Antibody Fv variants against a Geobacillus YgaB-like protein

The target was a YgaB-like family protein from Geobacillus, possibly a single domain of it. The site was largely helical, with exposed aliphatic and aromatic side chains interspersed among glutamates and other polar residues. All structures and effects on binding described here were computational predictions, not experimental measurements.

Target sequence: MAMEHAWTNVGDEALFLQQEMERCEEITRQLDELEREAPTAALREEVRQMKREVEAIRRAFLGQMAPGV

Starting Fv sequences: VH: EVQLVESGGGLVQPGGSLRLSCAASGFLLGFRFMNWVRQAPGKGLEWVGQIFKLLKYETTHYAESVKGRFTISRDDSKNSLYLQMNSLKTEDTAVYYCARFKFASYSFDYWGQGTTVTVSS VL: DIVMTQTPLSLSVTPGQPASISCKSSQSVTLSGWYSFLNWVLQKPGQSPQRLIYEASKRASGVPDRFSGSGSGTDFTLKISRVEAEDVGVYYCMQMYIPYTFGQGTKLEIK

Here is the predicted structure of the unmutated complex.
Amino acid sequence: MAMEHAWTNVGDEALFLQQEMERCEEITRQLDELEREAPTAALREEVRQMKREVEAIRRAFLGQMAPGV
Amino acid sequence: EVQLVESGGGLVQPGGSLRLSCAASGFLLGFRFMNWVRQAPGKGLEWVGQIFKLLKYETTHYAESVKGRFTISRDDSKNSLYLQMNSLKTEDTAVYYCARFKFASYSFDYWGQGTTVTVSS
Amino acid sequence: DIVMTQTPLSLSVTPGQPASISCKSSQSVTLSGWYSFLNWVLQKPGQSPQRLIYEASKRASGVPDRFSGSGSGTDFTLKISRVEAEDVGVYYCMQMYIPYTFGQGTKLEIK
């Protein structure tokens, strides 16, 4: 009997991706606000490092989920 | 250089309370997801909980085994993470580690050296 | 909670020989077939845990290339191509969906 690889039940994985993308967006909004208001160069650099990390994971998830797989 | 140093472990009776501390250096703790992980004597690793707070975005998570008894907090002015443990049980006996979550790799990139909690009569 | 099951739980290896550790999860930890929320952590005797492998197959900084990780979905493997004395310790797989969970650990010893 050949087992066709069906799409995984999209409920759990799709919900996780949606929640994670929303998390990335919300964190980015907070970081943008902090960057505009940061009083020191040291704080701005910490903000930029976290922004880079958020963007890196966002790209990885989006790149792996791109249409036309 | 990133460092995490736990303290506050000790001997406590069942039903008692204890507060653990984790002092961070080399980074600003308030911009990171921070975790507690424990290891009972001769046993494996068990995640305890996580905290992240950045302006309006705030999350805390706890393992079911500690929910309602343990509280994770932090003091950004001291760059320190805390674990308040109440209603302690003998099964809470463990070495407690703090660990930094690295968002870009979904991993714990730095661990402290641990502090020992012993809950016994 | 996602249950992580490691085999074997103990492994005794002659120096220079390969070692292989299996980690199976009770449900997939791979997002959309590509991103694996699977780490390997090493705890050397008397030391705190340290990151070894992340994203199933990526070595952390400073980890020798004799360590390799592979797998996806529910089945993952850590391989050491030639075991050295410094590799002794307990190896844990760890999945990164909250609540985070670890395998039971695999103790690696030198025969």

Residues are numbered sequentially along each chain, not by an antibody convention, and those marked heavy or light belong to the binder. Each design was made from the best one so far, the incumbent, and compared with it.

Light Phe37Ser removed a CDR-L1 ring that lay against target Phe16 and Phe61. The design ranked lower than the start and could not be placed reliably on the target. Serine was probably too small and polar to cover this aromatic patch.

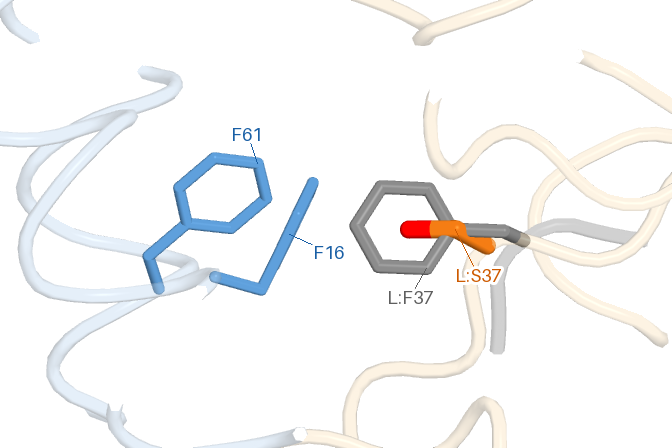
Light Phe37Ser beside target Phe16 and Phe61, with the old side chain in gray, the new one in orange and target residues in blue. Throughout, dashed lines are the polar contacts of just the one model drawn; the discussion ignores those that don't recur across predictions.

Heavy Leu54Phe enlarged a CDR-H2 residue that touched target Gln30, Leu31 and Leu34. The calculation disfavored it. No dependable binding geometry emerged, but a rigid ring may have fitted this helical surface less easily than a branched aliphatic chain.

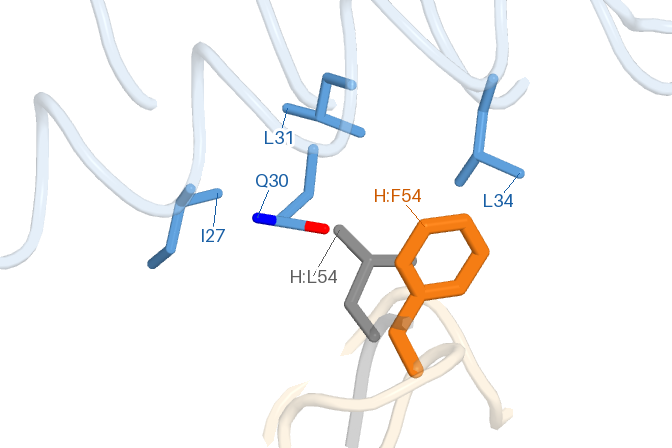
Heavy Leu54Phe, superimposed on the incumbent's pose, with target Ile27, Gln30, Leu31 and Leu34.

Heavy Leu54Tyr + light Phe37Val altered both positions, the first facing target Gln30, Leu31 and Leu34 and the second facing target Phe16 and Phe61. This design was predicted to bind worse, and its placement was uncertain. Excess bulk in the heavy chain or reduced hydrophobic cover in the light chain could have been responsible.

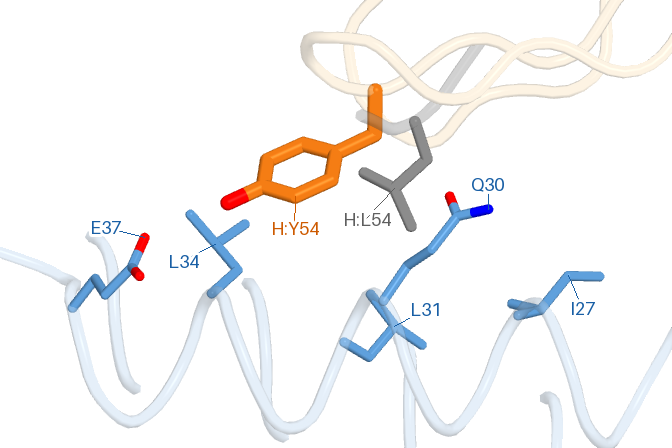
Heavy Leu54Tyr near target Gln30, Leu31 and Leu34.

Heavy Tyr57Lys + light Glu55Gly replaced a CDR-H2 ring resting on target Arg23, Glu26 and Ile27, together with a CDR-L2 glutamate that had no persistent target contact. The pair ranked lower and gave no well-defined complex. Loss of the ring was the likelier cause, although the substitutions were not tested separately.

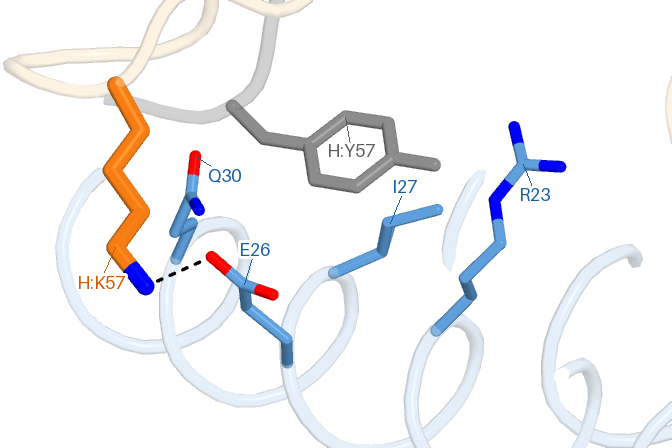
Heavy Tyr57Lys with target Arg23, Glu26, Ile27 and Gln30.

In heavy Lys102Glu + light Phe37Arg, the original CDR-H3 lysine formed a salt bridge with target Glu53, while the phenylalanine covered target Phe16 and Phe61. The combination was disfavored, leaving the starting Fv as the incumbent. Its contacts could not be assigned, but repulsion from target Glu53 and a charge on the aromatic patch were both plausible penalties.

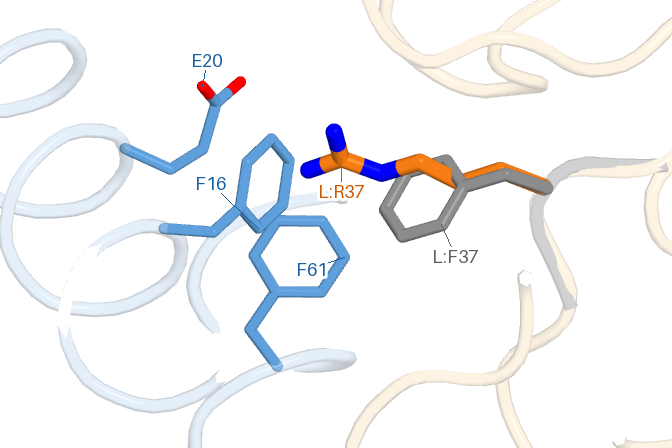
Light Phe37Arg, overlaid on the incumbent's pose, with target Phe16, Glu20 and Phe61.

Heavy Leu28Asn put a polar residue where CDR-H1 leaned on target Glu46. The ranking was essentially unchanged, and the substitution was not kept. The asparagine made a backbone hydrogen bond with Glu46, while target Glu53 lost its salt bridge to heavy Lys102 and its backbone hydrogen bond with heavy Phe103. These changes may have offset one another.

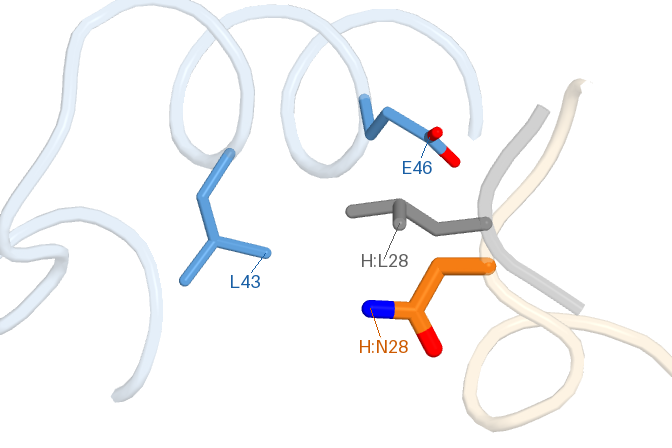
Heavy Leu28Asn beside target Leu43 and Glu46.

Heavy Leu54Val + heavy Leu55Arg changed adjacent CDR-H2 leucines. Both touched target Gln30 and Leu34, with the first also reaching Leu31 and the second Glu33. The design ranked higher and became the incumbent. The valine retained only the Gln30 contact. The arginine preserved its predecessor's packing, hydrogen-bonded to target Gln30 and formed salt bridges with target Glu33 and Glu37. Charge pairing or reduced crowding at heavy position 54 may have helped, but neither substitution could be credited alone.

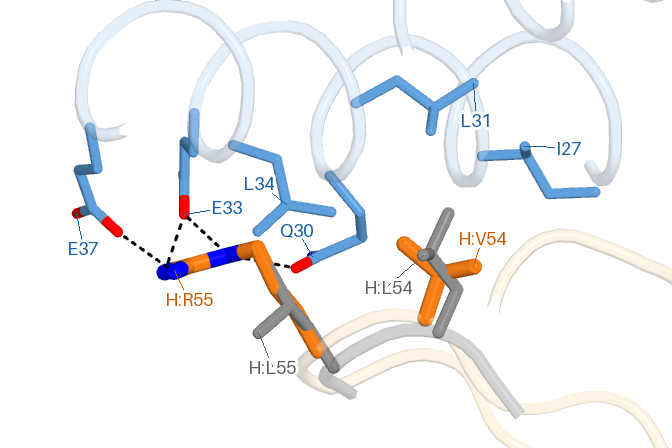
Heavy Leu54Val + heavy Leu55Arg with target Gln30, Leu31, Glu33, Leu34 and Glu37.

Light Trp34Gly removed a CDR-L1 side chain that had touched target Gln64 in the starting complex but had no stable contact in the incumbent. The design was predicted to bind far better and was carried forward. Light Gly34 and its neighbor Gly33 both made backbone hydrogen bonds to Gln64. Light Leu31 also reached Gln64 while leaving target Phe16 and Phe61, and heavy Arg32 gained contact with target Met50. Replacing a bulky ring with flexible glycine probably let the loop backbone approach the glutamine.

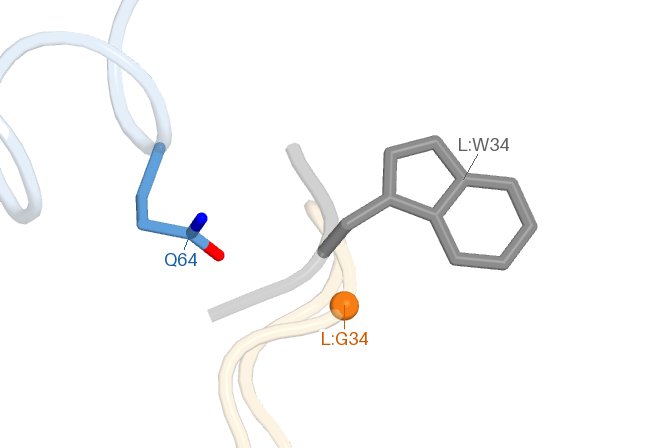
Light Trp34Gly next to target Gln64.

Light Phe37Leu exchanged the ring against target Phe16 and Phe61 for an aliphatic side chain. It ranked about level with the incumbent, which was retained. The leucine touched only Phe16, but light Leu31 regained both target phenylalanines and heavy Tyr106 reached Phe16. A sizable hydrophobic residue apparently sufficed here, perhaps because its neighbors compensated.

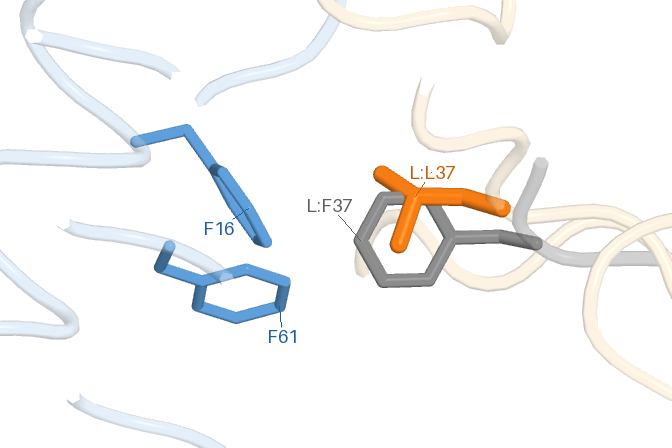
Light Phe37Leu with target Phe16 and Phe61.

Heavy Arg55Gly removed the recently introduced arginine, which in the incumbent lay along target Gln30, Glu33 and Leu34, hydrogen-bonded to Gln30 and paired with Glu37. The calculation favored this design, making it the new incumbent. The glycine only grazed Gln30 and Leu34. Elsewhere, backbone hydrogen bonds appeared between heavy Leu28 and target Glu46 and between heavy Ala104 and target Glu53, and heavy Phe31 shifted from target Leu34 to Leu31. The local contacts did not explain the gain, though a more pliable CDR-H2 may have let the other loops settle.

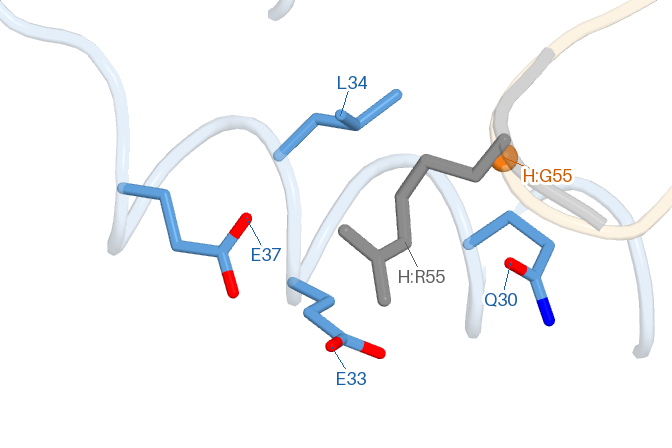
Heavy Arg55Gly with target Gln30, Glu33, Leu34 and Glu37.

Heavy Arg32Tyr replaced a CDR-H1 arginine that rested against target Met50 and formed a salt bridge with target Glu53. Predicted binding was worse. The tyrosine found no lasting partner, heavy Phe33 lost contact with Met50, and heavy Leu28 lost its hydrogen bond to target Glu46. A neutral ring presumably could not reproduce the arginine's combination of reach and charge.

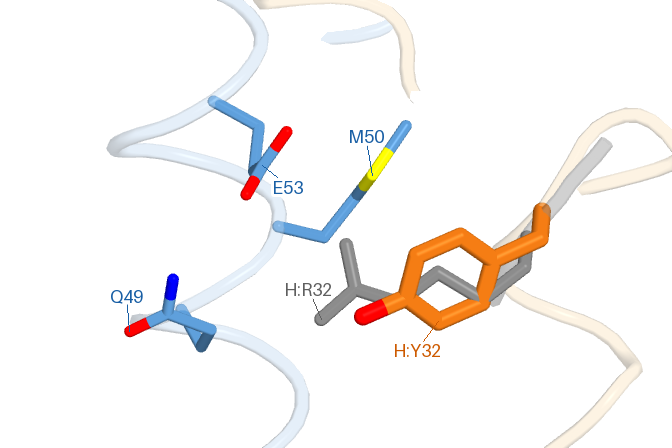
Heavy Arg32Tyr near target Gln49, Met50 and Glu53.

Light Leu31Phe enlarged a CDR-L1 residue in contact with target Glu13, Phe16 and Gln64. The design ranked lower, even though the ring kept those partners and added target Leu17 and Phe61. The contacts offered no clear reason, and broader packing alone was evidently not enough.

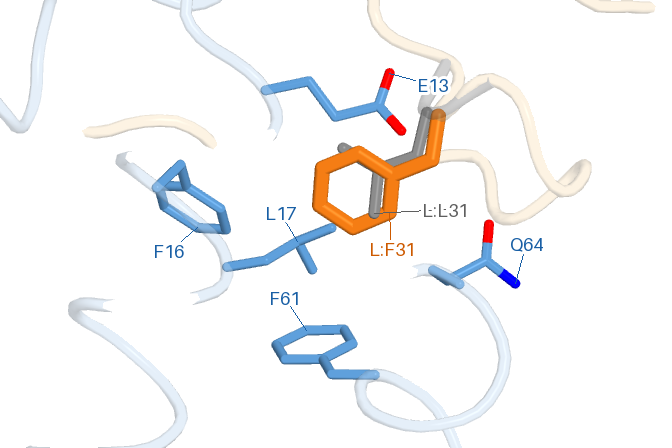
Light Leu31Phe among target Glu13, Phe16, Leu17, Phe61 and Gln64.

Heavy Tyr57Leu substituted a shorter aliphatic chain for the ring spanning target Arg23, Glu26 and Ile27. It was strongly disfavored by the calculation. The leucine kept Glu26 and Ile27 but not Arg23, which also lost its packing with heavy Phe103 and its hydrogen bond with heavy Tyr106. The flat ring may have held that arginine in position for CDR-H3, consistent with the lower rank of the earlier design carrying lysine here.

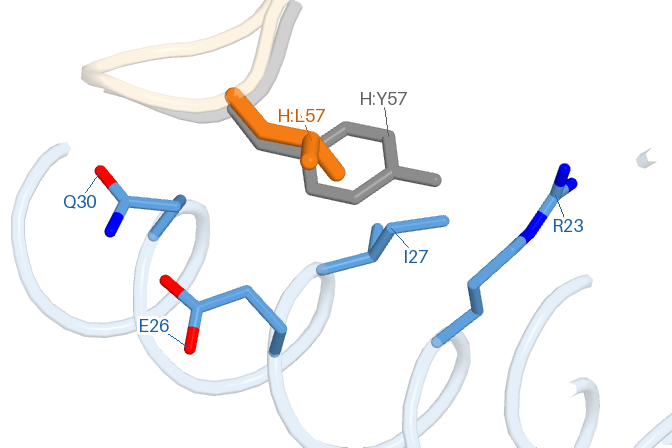
Heavy Tyr57Leu with target Arg23, Glu26, Ile27 and Gln30.

Light Ile98Ala trimmed a CDR-L3 residue that only brushed target Trp7 and Thr8. Predicted binding was about the same, and the incumbent stood. The alanine made glancing contact with target Trp7 and Val10, while heavy Trp47 and light Tyr100 came against Trp7. This peripheral side chain seemed to contribute little.

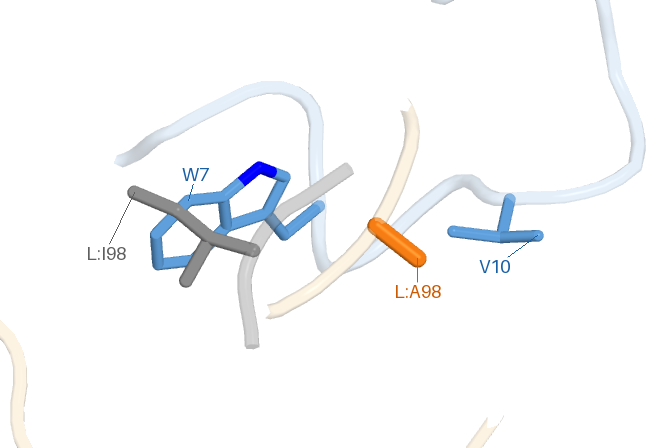
Light Ile98Ala near target Trp7 and Val10.

Heavy Ala104Val added bulk to a CDR-H3 residue that sat against target Glu53 and made a backbone hydrogen bond to it. This design ranked lower. The valine still touched Glu53, but its backbone hydrogen bond and that of heavy Phe103 were lost, as was the contact between heavy Arg32 and target Met50. The branched side chain probably held the loop away from the glutamate.

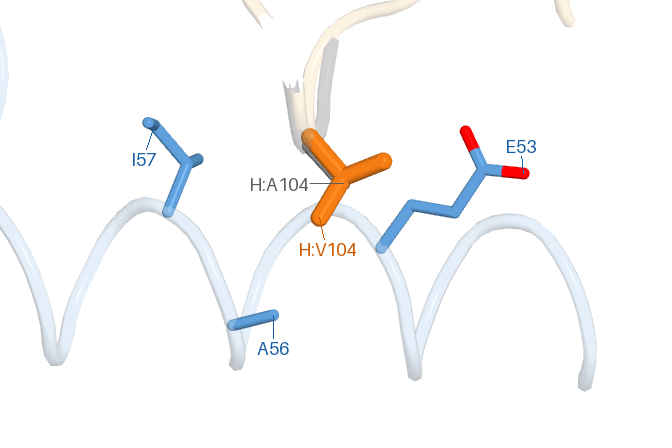
Heavy Ala104Val with target Glu53, Ala56 and Ile57.

The best design overall carried heavy Leu54Val + heavy Leu55Gly + light Trp34Gly relative to the starting Fv. It ranked far higher than the start, and its interface was modelled with confidence.

Final Fv sequences: VH: EVQLVESGGGLVQPGGSLRLSCAASGFLLGFRFMNWVRQAPGKGLEWVGQIFKVGKYETTHYAESVKGRFTISRDDSKNSLYLQMNSLKTEDTAVYYCARFKFASYSFDYWGQGTTVTVSS VL: DIVMTQTPLSLSVTPGQPASISCKSSQSVTLSGGYSFLNWVLQKPGQSPQRLIYEASKRASGVPDRFSGSGSGTDFTLKISRVEAEDVGVYYCMQMYIPYTFGQGTKLEIK

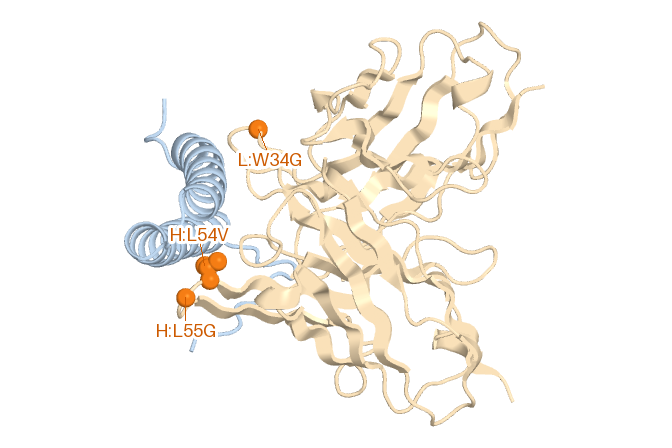
The whole final complex, with the target in pale blue, the binder in pale orange and side chains differing from the start as orange spheres.

Taken together, the predictions favored hydrophobic cover of the helices combined with close backbone approach to target Glu53 and Gln64. They preferred tyrosine at heavy 57 against target Arg23, arginine at heavy 32 and a small alanine at heavy 104 beside target Glu53, and phenylalanine or leucine at light 37 against target Phe16. Heavy Lys102 also paired with Glu53, although its contribution was not isolated. Heavy Phe31, Phe33, Phe52, Phe103 and Tyr106 and light Tyr35 supplied much of the remaining modelled packing but were never varied.

The calculations also favored glycine at light 34 and heavy 55, and aliphatic residues over aromatic ones at heavy 54 and light 31. The changes they argued against were loss of the ring at heavy 57, tyrosine in place of the charge at heavy 32, a small polar residue at light 37, and added bulk where the loop backbones hydrogen-bonded to target Glu53 and Gln64.